# Reworking an antibody against a Hibiscus aspartokinase/homoserine dehydrogenase

The target is bifunctional aspartokinase/homoserine dehydrogenase 2 (chloroplastic-like isoform X1) from Hibiscus syriacus, and the sequence shown may be one domain of it.

Target: MSKVTDMMFDLINKARSRDDSYISALDAVLEKHNSTALDLLDGDDLATFLSQLHHDVSNLKAMLRAIYIAGHVTESFSDFVVGHGELWSAKCYHMLLERMG

Starting antibody, heavy and light variable domains: VH: EVQLQESGPSLVKPSQTLSLTCSVTGDSVSIRRWSWIRKFPGNKLEYMGYIKPDDSTYYHPSLKSRISITRDTSKNQYYLQLNSVTTEDTATYYCARSVAEYWGQGTSVTVSS VL: DIVLTQSPATLSVTPGDSVSLSCRASQSVRNLLHWYQQKSHESPRLLIKYASERASGIPSRFSGSGSGTDFTLSINSVETEDFGMYFCQQFYSRSTTFGGGTKLEIK

Predicted complex (target, then binder):
């Protein structure tokens, strides 16, 4: 398991500070998962995984964009965003392990 | 930065075994899928096969009886062996990461008497 | 094997022209298609990932579109450095295949 919680707080801090680099930071995470999927999957399994990954990343970007626009985040919303990132990471790990067998 | 470099003979006689080495820097041969691709005269590309992190391999069916892909994690290298070559195996051989995000420089191999 | 048919085989243009290169798959490969450029005496270079995403460092004049069976690589205002071969690759099946290529050459 990656250190997803620390990464999510970093993304939130960037967005809260109106620092656009949260976009490229999240894209780097996406690329890491893309690379892992390409190493392990093919065919419909790969296409399904990538579609779900890109959808979930789009959702996380939308949440971070909201923080960016507000310039602030409550503790409860920060916890909500971190929780979604952790669920997303666990889902990705489960999907890769399930297909590996 | 990931770099891949092929090495091996430029001339091989028919019926012999072609052996090529890919030296990898900036990444690890133990944690990625690593592949071999060749380009024939006339610009036709063929994906030959790959080795995965667990040492399992996939080989194109047309080559399956003749091809072997292996690796040495201590040297950070992986290898191609192609047995019983003919003049039809004359090509430029490339190592590549994964499906081919990164390509080596390529090495030209001629199979001729 | 999934066959990728690229057209045209050769495309002759003047720098500044805008062009489109076609790749057609014999069956759906969804968006699991990459585009590569290969200049003379060089190895292939990844241009477009997953049918539509520019690879790192690729100029914005390159774009890709399509999914399923029909894919297009577009070059807006061709530059002299763009001449060379262009290949598509599907990785939907384990038996990954490439198209036959399109040669982009100066008119």
């Amino acid at each position: 398991m990656s250190k997803v919680t620390d990464m999510m707080f970093d993304l939130i801090n960037k967005a809260r500070s109106r620092d656009d680099s949260y976009i490229s930071a999240l894209d780097a995470v996406l690329e890491k998962h893309n690379s892992t999927a390409l190493d392990l999957l093919d065919g419909d399994d790969l296409a399904t995984f990538l579609s779900q990954l890109h959808h979930d990343v789009s959702n996380l970007k939308a949440m971070l964009r909201a923080i960016y626009i507000a310039g602030h985040v409550t503790e409860s919303f920060s916890d909500f965003v971190v929780g979604h990132g952790e669920l997303w990471s666990a889902k990705c790990y489960h999907m890769l392990l399930e297909r590996m067998g | 930065e990931v770099q891949l470099q092929e090495s091996g003979p430029s001339l091989v006689k028919p019926s012999q075994t072609l052996s090529l080495t890919c030296s990898v820097t900036g990444d690890s041969v133990s944690i990625r899928r690593w592949s071999w691709i060749r380009k024939f005269p006339g610009n036709k590309l063929e994906y030959m096969g790959y080795i995965k992190p667990d040492d399992s391999t996939y080989y194109h069916p047309s080559l399956k009886s003749r091809i072997s892909i292996t690796r040495d994690t201590s040297k950070n290298q992986y290898y191609l062996q192609l047995n019983s070559v003919t003049t039809e195996d004359t090509a430029t051989y490339y190592c590549a990461r994964s499906v081919a995000e990164y390509w080596g420089q390529g090495t030209s191999v001629t199979v001729s008497s | 094997d999934i066959v990728l048919t690229q057209s045209p085989a050769t495309l002759s243009v003047t720098p500044g022209d805008s062009v489109s290169l076609s790749c057609r798959a014999s069956q759906s490969v969804r968006n699991l298609l990459h585009w590569y450029q290969q200049k003379s005496h060089e190895s292939p270079r990844l241009l477009i990932k997953y049918a539509s995403e520019r690879a790192s460092g690729i100029p914005s004049r390159f774009s890709g579109s399509g999914s399923g069976t029909d894919f297009t690589l577009s070059i807006n205002s061709v530059e002299t450095e763009d001449f060379g071969m262009y290949f598509c690759q599907q990785f939907y099946s384990r038996s990954t295949t490439f198209g036959g290529g399109t040669k982009l050459e100066i008119k």

The structures and binding effects described here are all computed predictions, not laboratory findings.

## Heavy-chain S98A

The first candidate replaced heavy-chain Ser98, in CDR-H3, with alanine. (Residues are numbered sequentially along each chain.) The serine made only marginal contact with the target's Leu38 and Asp39.

The S98A mutant was expected to bind the target just as the starting design did, so the starting design remained the running best. Ala98 grazed Leu38 alone. The serine's hydroxyl had done little at the interface, which probably explains why its removal cost so little.

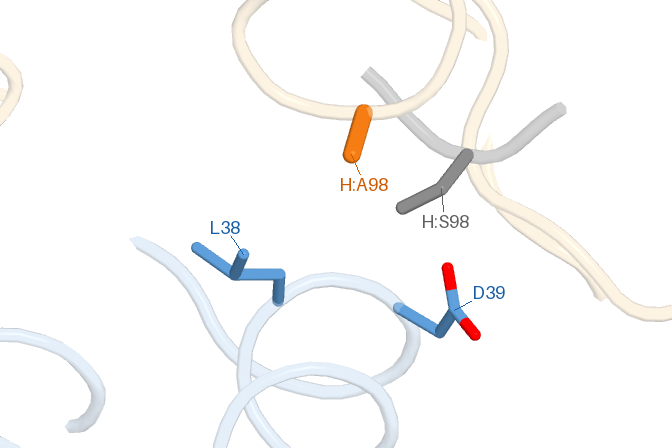
Heavy-chain S98A beside target residues Leu38 and Asp39, with the old side chain in gray, the new one in orange and the target in blue. Throughout, dashed lines are the polar contacts of just the one model drawn; the text goes by what most predictions agree on, which may be fewer bonds.

## Light-chain Y50F

The next change took light-chain Tyr50, in CDR-L2, to phenylalanine, which removes a hydroxyl but keeps the ring. The tyrosine packed against the target's Asn34 and Leu50.

In the modelling, Y50F appeared to be neutral, and it was not carried forward. Phe50 packed on Leu50 and His54, but the whole pose shifted. Light-chain Lys49 and Arg94 lost their salt bridges to the target's Glu31 and Asp42, while heavy-chain Lys52 came to rest on Asp39. The retained aromatic ring may be what mattered at position 50, though the shift blurs the comparison.

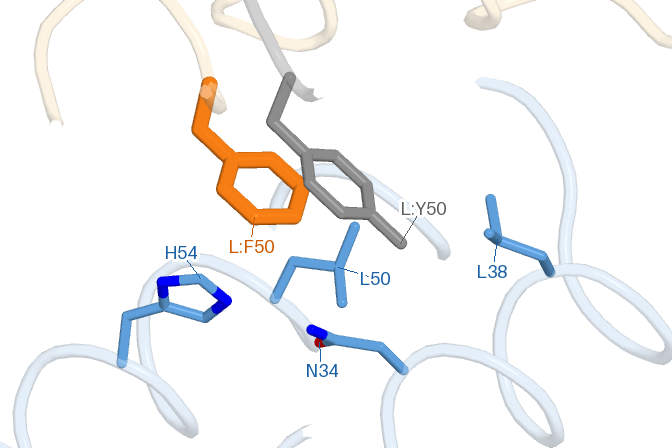
Light-chain Y50F near target residues Asn34, Leu38, Leu50 and His54.

## Heavy-chain I31T

Heavy-chain Ile31, in CDR-H1, became threonine. The isoleucine lay at the edge of the interface, just brushing the target's Asp39.

The I31T variant was predicted to gain affinity for the target, and it became the running best. Thr31 itself had no steady contact with the target, though heavy-chain Val99 now packed on Leu38. The contacts do not fully explain the gain. One possibility is that a greasy side chain was poorly suited to a spot beside a charged aspartate.

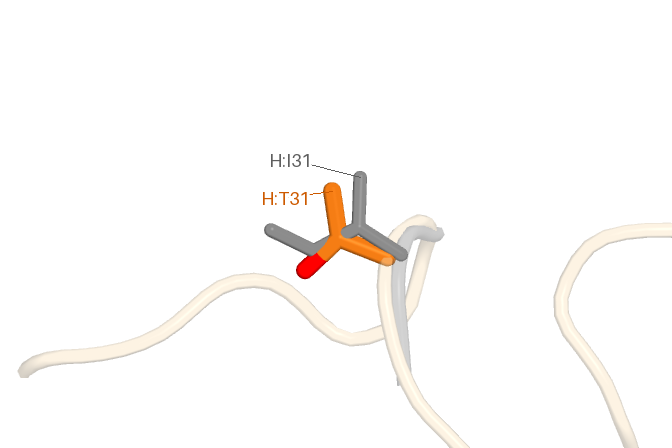
Heavy-chain I31T, with the old binder laid onto the new pose and no target residue close enough to be drawn.

## Light-chain N31F

With Thr31 in place, light-chain Asn31, in CDR-L1, was changed to phenylalanine. The asparagine had no steady contact with the target.

Computationally, the binder carrying N31F bound favorably compared with the running best, and took its place. Phe31 packed on the target's Ala47, Leu50 and Ser51. A large hydrophobic ring probably suited this partly greasy surface better than a polar side chain that had touched nothing.

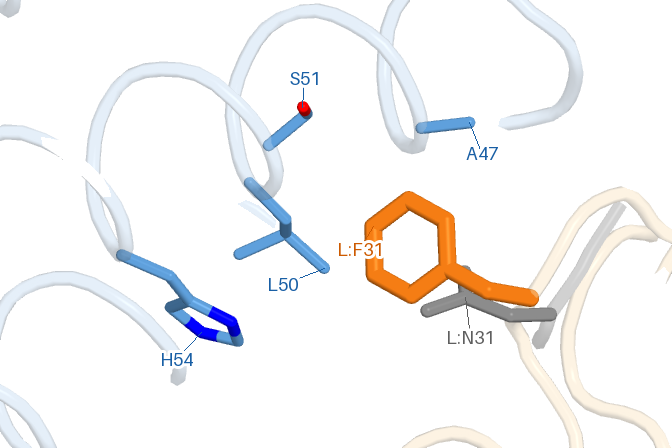
Light-chain N31F near target residues Ala47, Leu50, Ser51 and His54.

## Light-chain Y92S

This candidate cut light-chain Tyr92, in CDR-L3, down to serine. The tyrosine packed on the target's Gly43 and Asp44, hydrogen-bonded to Asp44, and shared a backbone-to-backbone hydrogen bond with Gly43.

The Y92S mutant should bind the target about as avidly as the running best, according to the prediction, and the running best stood. Ser92 only skimmed Gly43 and Ala47. Meanwhile, heavy-chain Arg32 formed a salt bridge with Asp39, and heavy-chain Arg33 packed there too. These new contacts with an acidic residue may have offset what the tyrosine gave up.

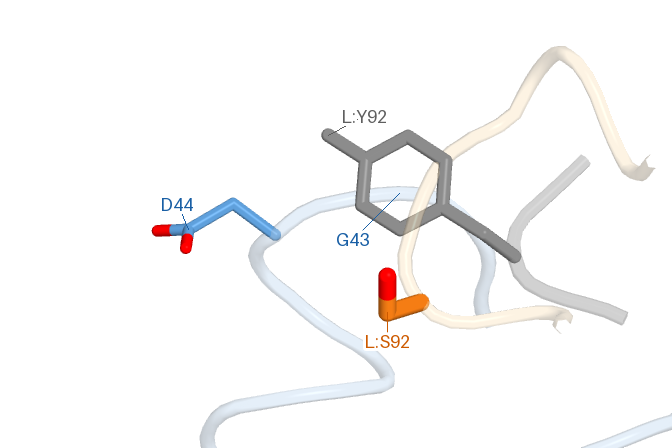
Light-chain Y92S near target residues Gly43 and Asp44.

## Heavy-chain T31R

Heavy-chain Thr31, introduced earlier, was now changed to arginine. The threonine had no steady contact with the target.

In the modelling, T31R appeared to be neutral, leaving the running best unchanged. Arg31 found no steady partner either. A positive charge presumably helps only where it can reach an acidic residue, and here it reached none.

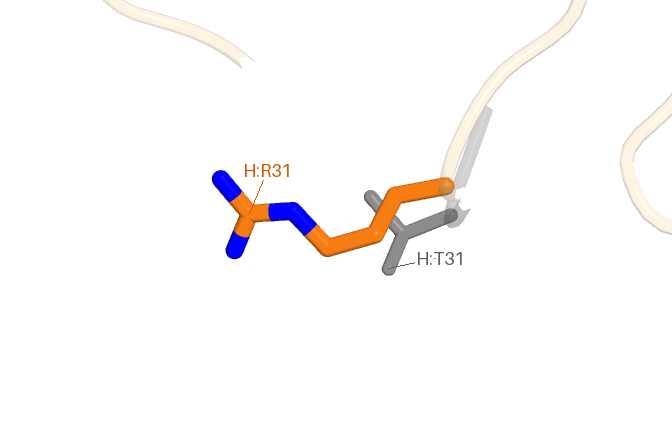
Heavy-chain T31R, with no target residue close enough to be drawn.

## Heavy-chain R32Y

The neighboring heavy-chain residue, Arg32, was changed to tyrosine. The arginine hydrogen-bonded to the target's Ser35.

The R32Y variant was predicted to keep the affinity of the running best, and was set aside. Tyr32 packed on the target's Glu31, Lys32 and Ser35. It seems that broad aromatic packing made up for the lost hydrogen bond.

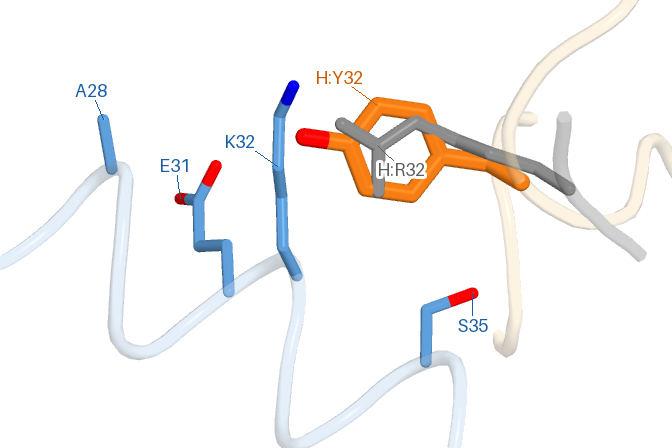
Heavy-chain R32Y near target residues Ala28, Glu31, Lys32 and Ser35.

## Heavy-chain S98T with light-chain R30Y and L32F

Three changes were made together: heavy-chain S98T in CDR-H3, and light-chain R30Y and L32F in CDR-L1. Ser98 barely met the target's Leu38. Arg30 formed a salt bridge with Asp44 and packed on Ala47, while Leu32 packed on Leu46 and Ala47.

Computationally, the binder carrying this trio bound far less favorably than the running best, which was kept. Thr98 packed on Leu38 and hydrogen-bonded to Asp39, and Phe32 packed on Ala47 and Leu50. Tyr30, however, had no steady contact. Losing the positive charge opposite Asp44 may have contributed, but the trio cannot show which change did the harm.

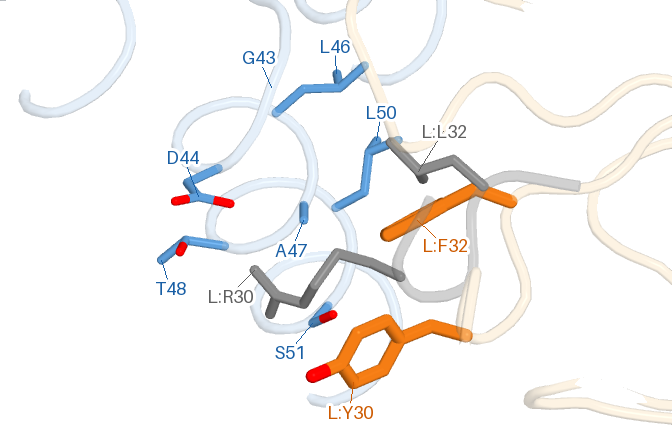
Light-chain L32F and R30Y near target residues Gly43, Asp44, Leu46, Ala47, Thr48, Leu50 and Ser51.

## Light-chain L32I, F91L and Y92W

Another trio altered the light chain alone: L32I in CDR-L1, with F91L and Y92W in CDR-L3. Leu32 packed on the target's Leu46 and Ala47, and Phe91 on Leu38. Tyr92 had its packing and hydrogen bonds at Gly43 and Asp44.

The triple mutant should bind the target far less avidly than the running best, by the model's estimate, and was dropped. Yet Ile32 and Leu91 kept the same packing partners, and Trp92 still hydrogen-bonded to Gly43 and Asp44. The contacts therefore do not explain the size of the loss, and no single change can be blamed.

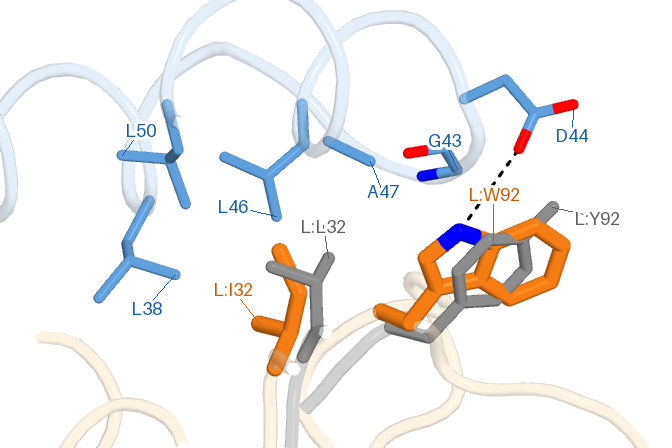
Light-chain Y92W and L32I near target residues Leu38, Gly43, Asp44, Leu46, Ala47 and Leu50.

## Heavy-chain E101D

Heavy-chain Glu101, in CDR-H3, was shortened to aspartate. The glutamate sat close to the target's Glu31, a pairing of like charges.

In the modelling, E101D appeared to be neutral, and the running best was retained. Asp101 remained near Glu31 with the same negative charge, so the mild repulsion probably persisted.

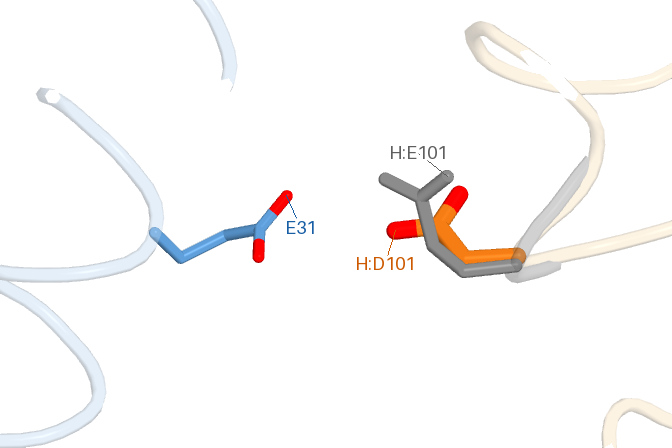
Heavy-chain E101D near target residue Glu31.

## Light-chain L32W

Light-chain Leu32 was next changed on its own, to tryptophan. As before, the leucine packed on the target's Leu46 and Ala47.

The L32W variant was predicted to lose a great deal of affinity for the target, and was rejected. The model could not settle on a reliable placement, so no new contacts can be read from it. The likeliest reason is size: tryptophan is much bulkier than leucine and may not fit where the leucine did.

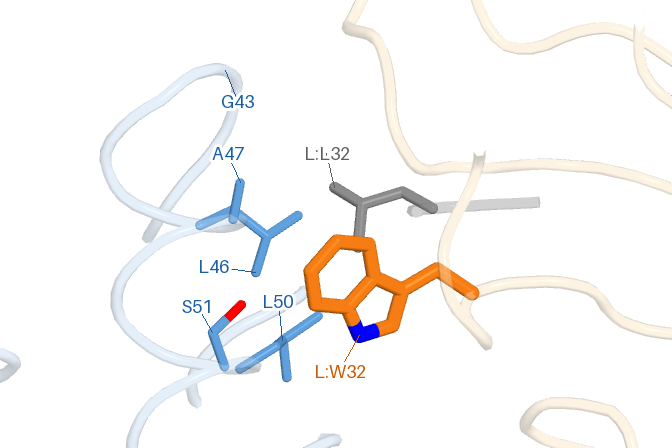
Light-chain L32W near target residues Gly43, Leu46, Ala47, Leu50 and Ser51.

## Light-chain Y92N

Light-chain Tyr92 was changed again, this time to asparagine. The tyrosine still held its packing and hydrogen bonds at the target's Gly43 and Asp44.

Computationally, the binder carrying Y92N bound comparably to the running best, which stayed in place. Asn92 merely grazed Gly43 and Ala47, and the pose shifted. Light-chain Arg30 lost its salt bridge with Asp44, while heavy-chain Arg32 gained one with Asp39. As with serine here, charge pairing elsewhere may have compensated.

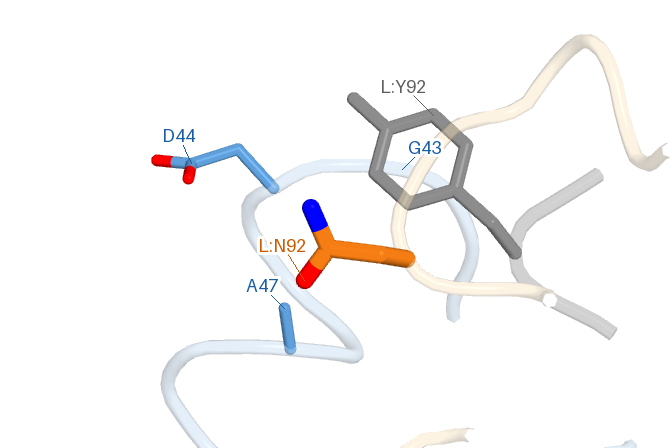
Light-chain Y92N near target residues Gly43, Asp44 and Ala47.

## Heavy-chain E101D with light-chain L33F and Y92V

This candidate combined heavy-chain E101D with light-chain L33F, in CDR-L1, and Y92V. Glu101 lay near the target's Glu31, Leu33 had no steady contact, and Tyr92 engaged Gly43 and Asp44.

The combination should bind the target just as the running best does, the prediction suggested, so nothing was carried forward. Asp101 and Phe33 had no steady contacts, and Val92 only brushed Gly43 and Ala47. Light-chain Arg30 lost its hold on Asp44, but heavy-chain Arg32 again formed a salt bridge with Asp39, which may have balanced the account.

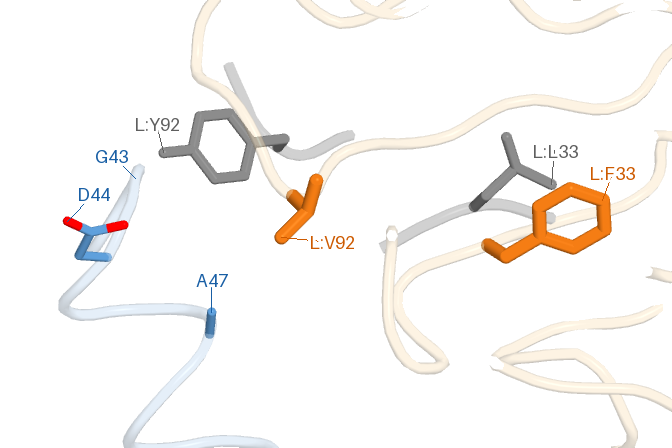
Light-chain Y92V and L33F near target residues Gly43, Asp44 and Ala47.

## Heavy-chain R33Y

Heavy-chain Arg33, in CDR-H1, was changed to tyrosine. In the running best, the arginine only lightly met the target's Leu38 and Asp39.

In the modelling, R33Y appeared to be neutral, and the arginine was kept. Tyr33 packed on Leu38. The aromatic ring suits a leucine, but it gives up a positive charge near Asp39, and the two effects may have cancelled.

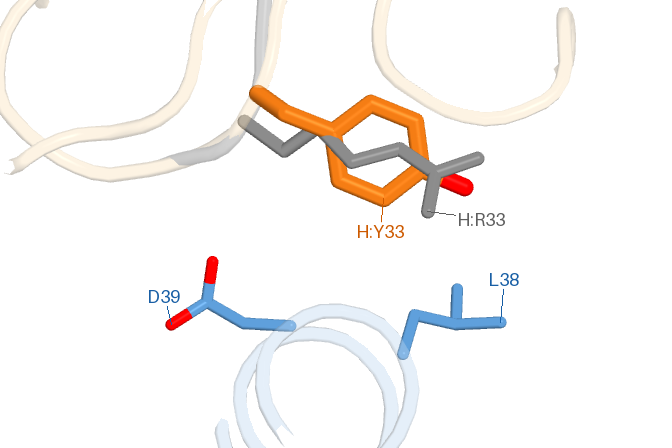
Heavy-chain R33Y near target residues Leu38 and Asp39.

## Heavy-chain S98R and E101D with light-chain Y92V

Three changes again came together: heavy-chain S98R and E101D, both in CDR-H3, and light-chain Y92V. Ser98 barely touched the target's Leu38, Glu101 sat near Glu31, and Tyr92 held Gly43 and Asp44.

The triple variant was predicted to gain affinity for the target, and it became the running best. Arg98 packed on Ser35, Leu38 and Asp39 and formed a salt bridge with Asp39. Asp101 had no steady contact, and Val92 made only slight ones. The pose also shifted, bringing heavy-chain Tyr50 into a hydrogen bond with Asp42. The new positive charge opposite Asp39 is a plausible source of the gain, since E101D alone had been neutral, but S98R was never tested by itself.

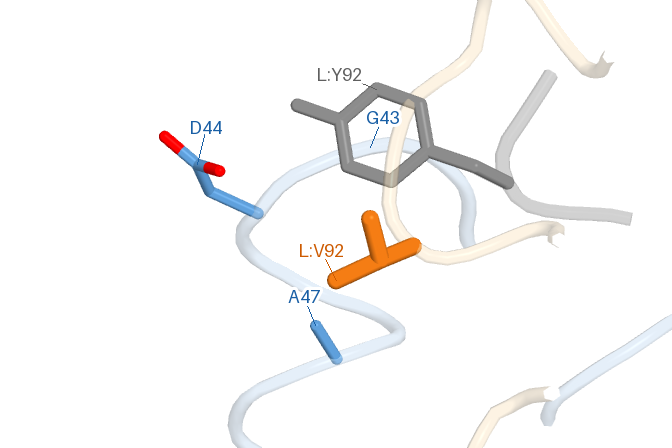
Light-chain Y92V near target residues Gly43, Asp44 and Ala47.

## Light-chain R30S

Finally, light-chain Arg30, in CDR-L1, was changed to serine. In the shifted pose, the arginine hydrogen-bonded to the target's Ser51.

Computationally, the binder carrying R30S bound comparably to the running best, and the arginine stayed. Ser30 had no steady contact, so the hydrogen bond to Ser51 was probably worth little.

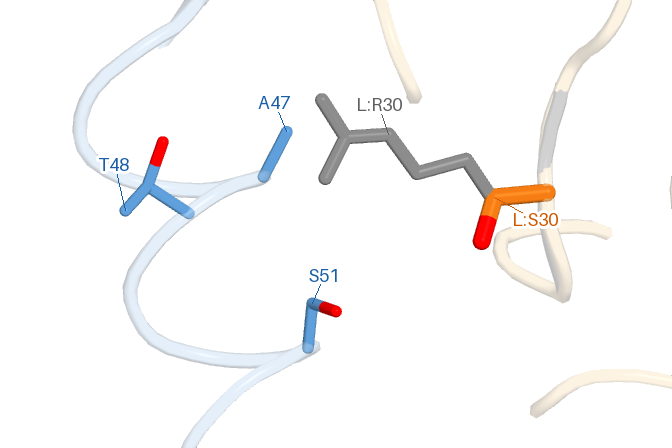
Light-chain R30S near target residues Ala47, Thr48 and Ser51.

## The overall best

The best design carried heavy-chain I31T, S98R and E101D, with light-chain N31F and Y92V. It was predicted to bind far better than the starting antibody, with moderate confidence in its modelled interface.

Final antibody, heavy and light variable domains: VH: EVQLQESGPSLVKPSQTLSLTCSVTGDSVSTRRWSWIRKFPGNKLEYMGYIKPDDSTYYHPSLKSRISITRDTSKNQYYLQLNSVTTEDTATYYCARRVADYWGQGTSVTVSS VL: DIVLTQSPATLSVTPGDSVSLSCRASQSVRFLLHWYQQKSHESPRLLIKYASERASGIPSRFSGSGSGTDFTLSINSVETEDFGMYFCQQFVSRSTTFGGGTKLEIK

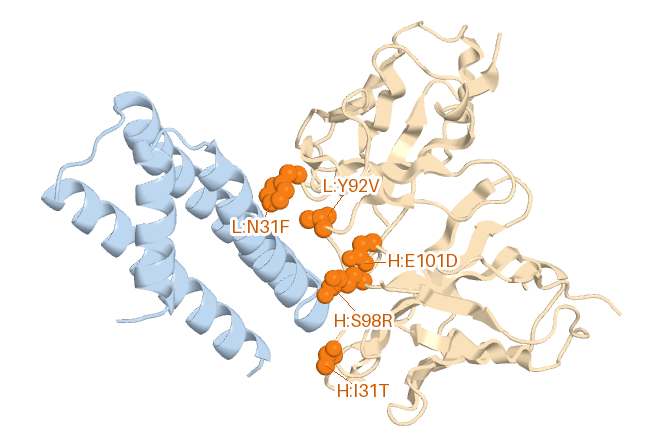
The whole final complex, with the target in pale blue, the binder in pale orange and the side chains that differ from the start as orange spheres.

## What this target wants from a binder

The predictions favor positive charge from the heavy chain against the target's acidic Asp39 and Asp42. In the final model, Arg98 paired with Asp39 and Lys52 with Asp42, while Tyr50 hydrogen-bonded to Asp42. Position 98 tolerated alanine, and arginine arrived there with a gain, though in company. Arginines 32 and 33 also met this region, but tyrosine served equally well at either position.

From the light chain, the predictions favor hydrophobic and aromatic side chains over Ala47, Leu50 and His54. Phe31 is the clearest case, having been tested alone. An aromatic residue at position 50 also suited the surface, and Phe91 packed on Leu38. Leucine is the safest choice at position 32: tryptophan was strongly unfavorable, and phenylalanine and isoleucine appeared only in failing groups.

Other positions were more forgiving. At light-chain 92, serine and asparagine matched tyrosine despite making fewer contacts, and valine was acceptable in combination. At light-chain 30, serine matched arginine in the final design.

Near the target's Glu31, light-chain Lys49 offered a matching positive charge. Extra negative charge there is best avoided on general grounds, although shortening Glu101 to aspartate made no difference by itself. At heavy-chain 31, threonine was preferred to isoleucine, and adding charge brought nothing more.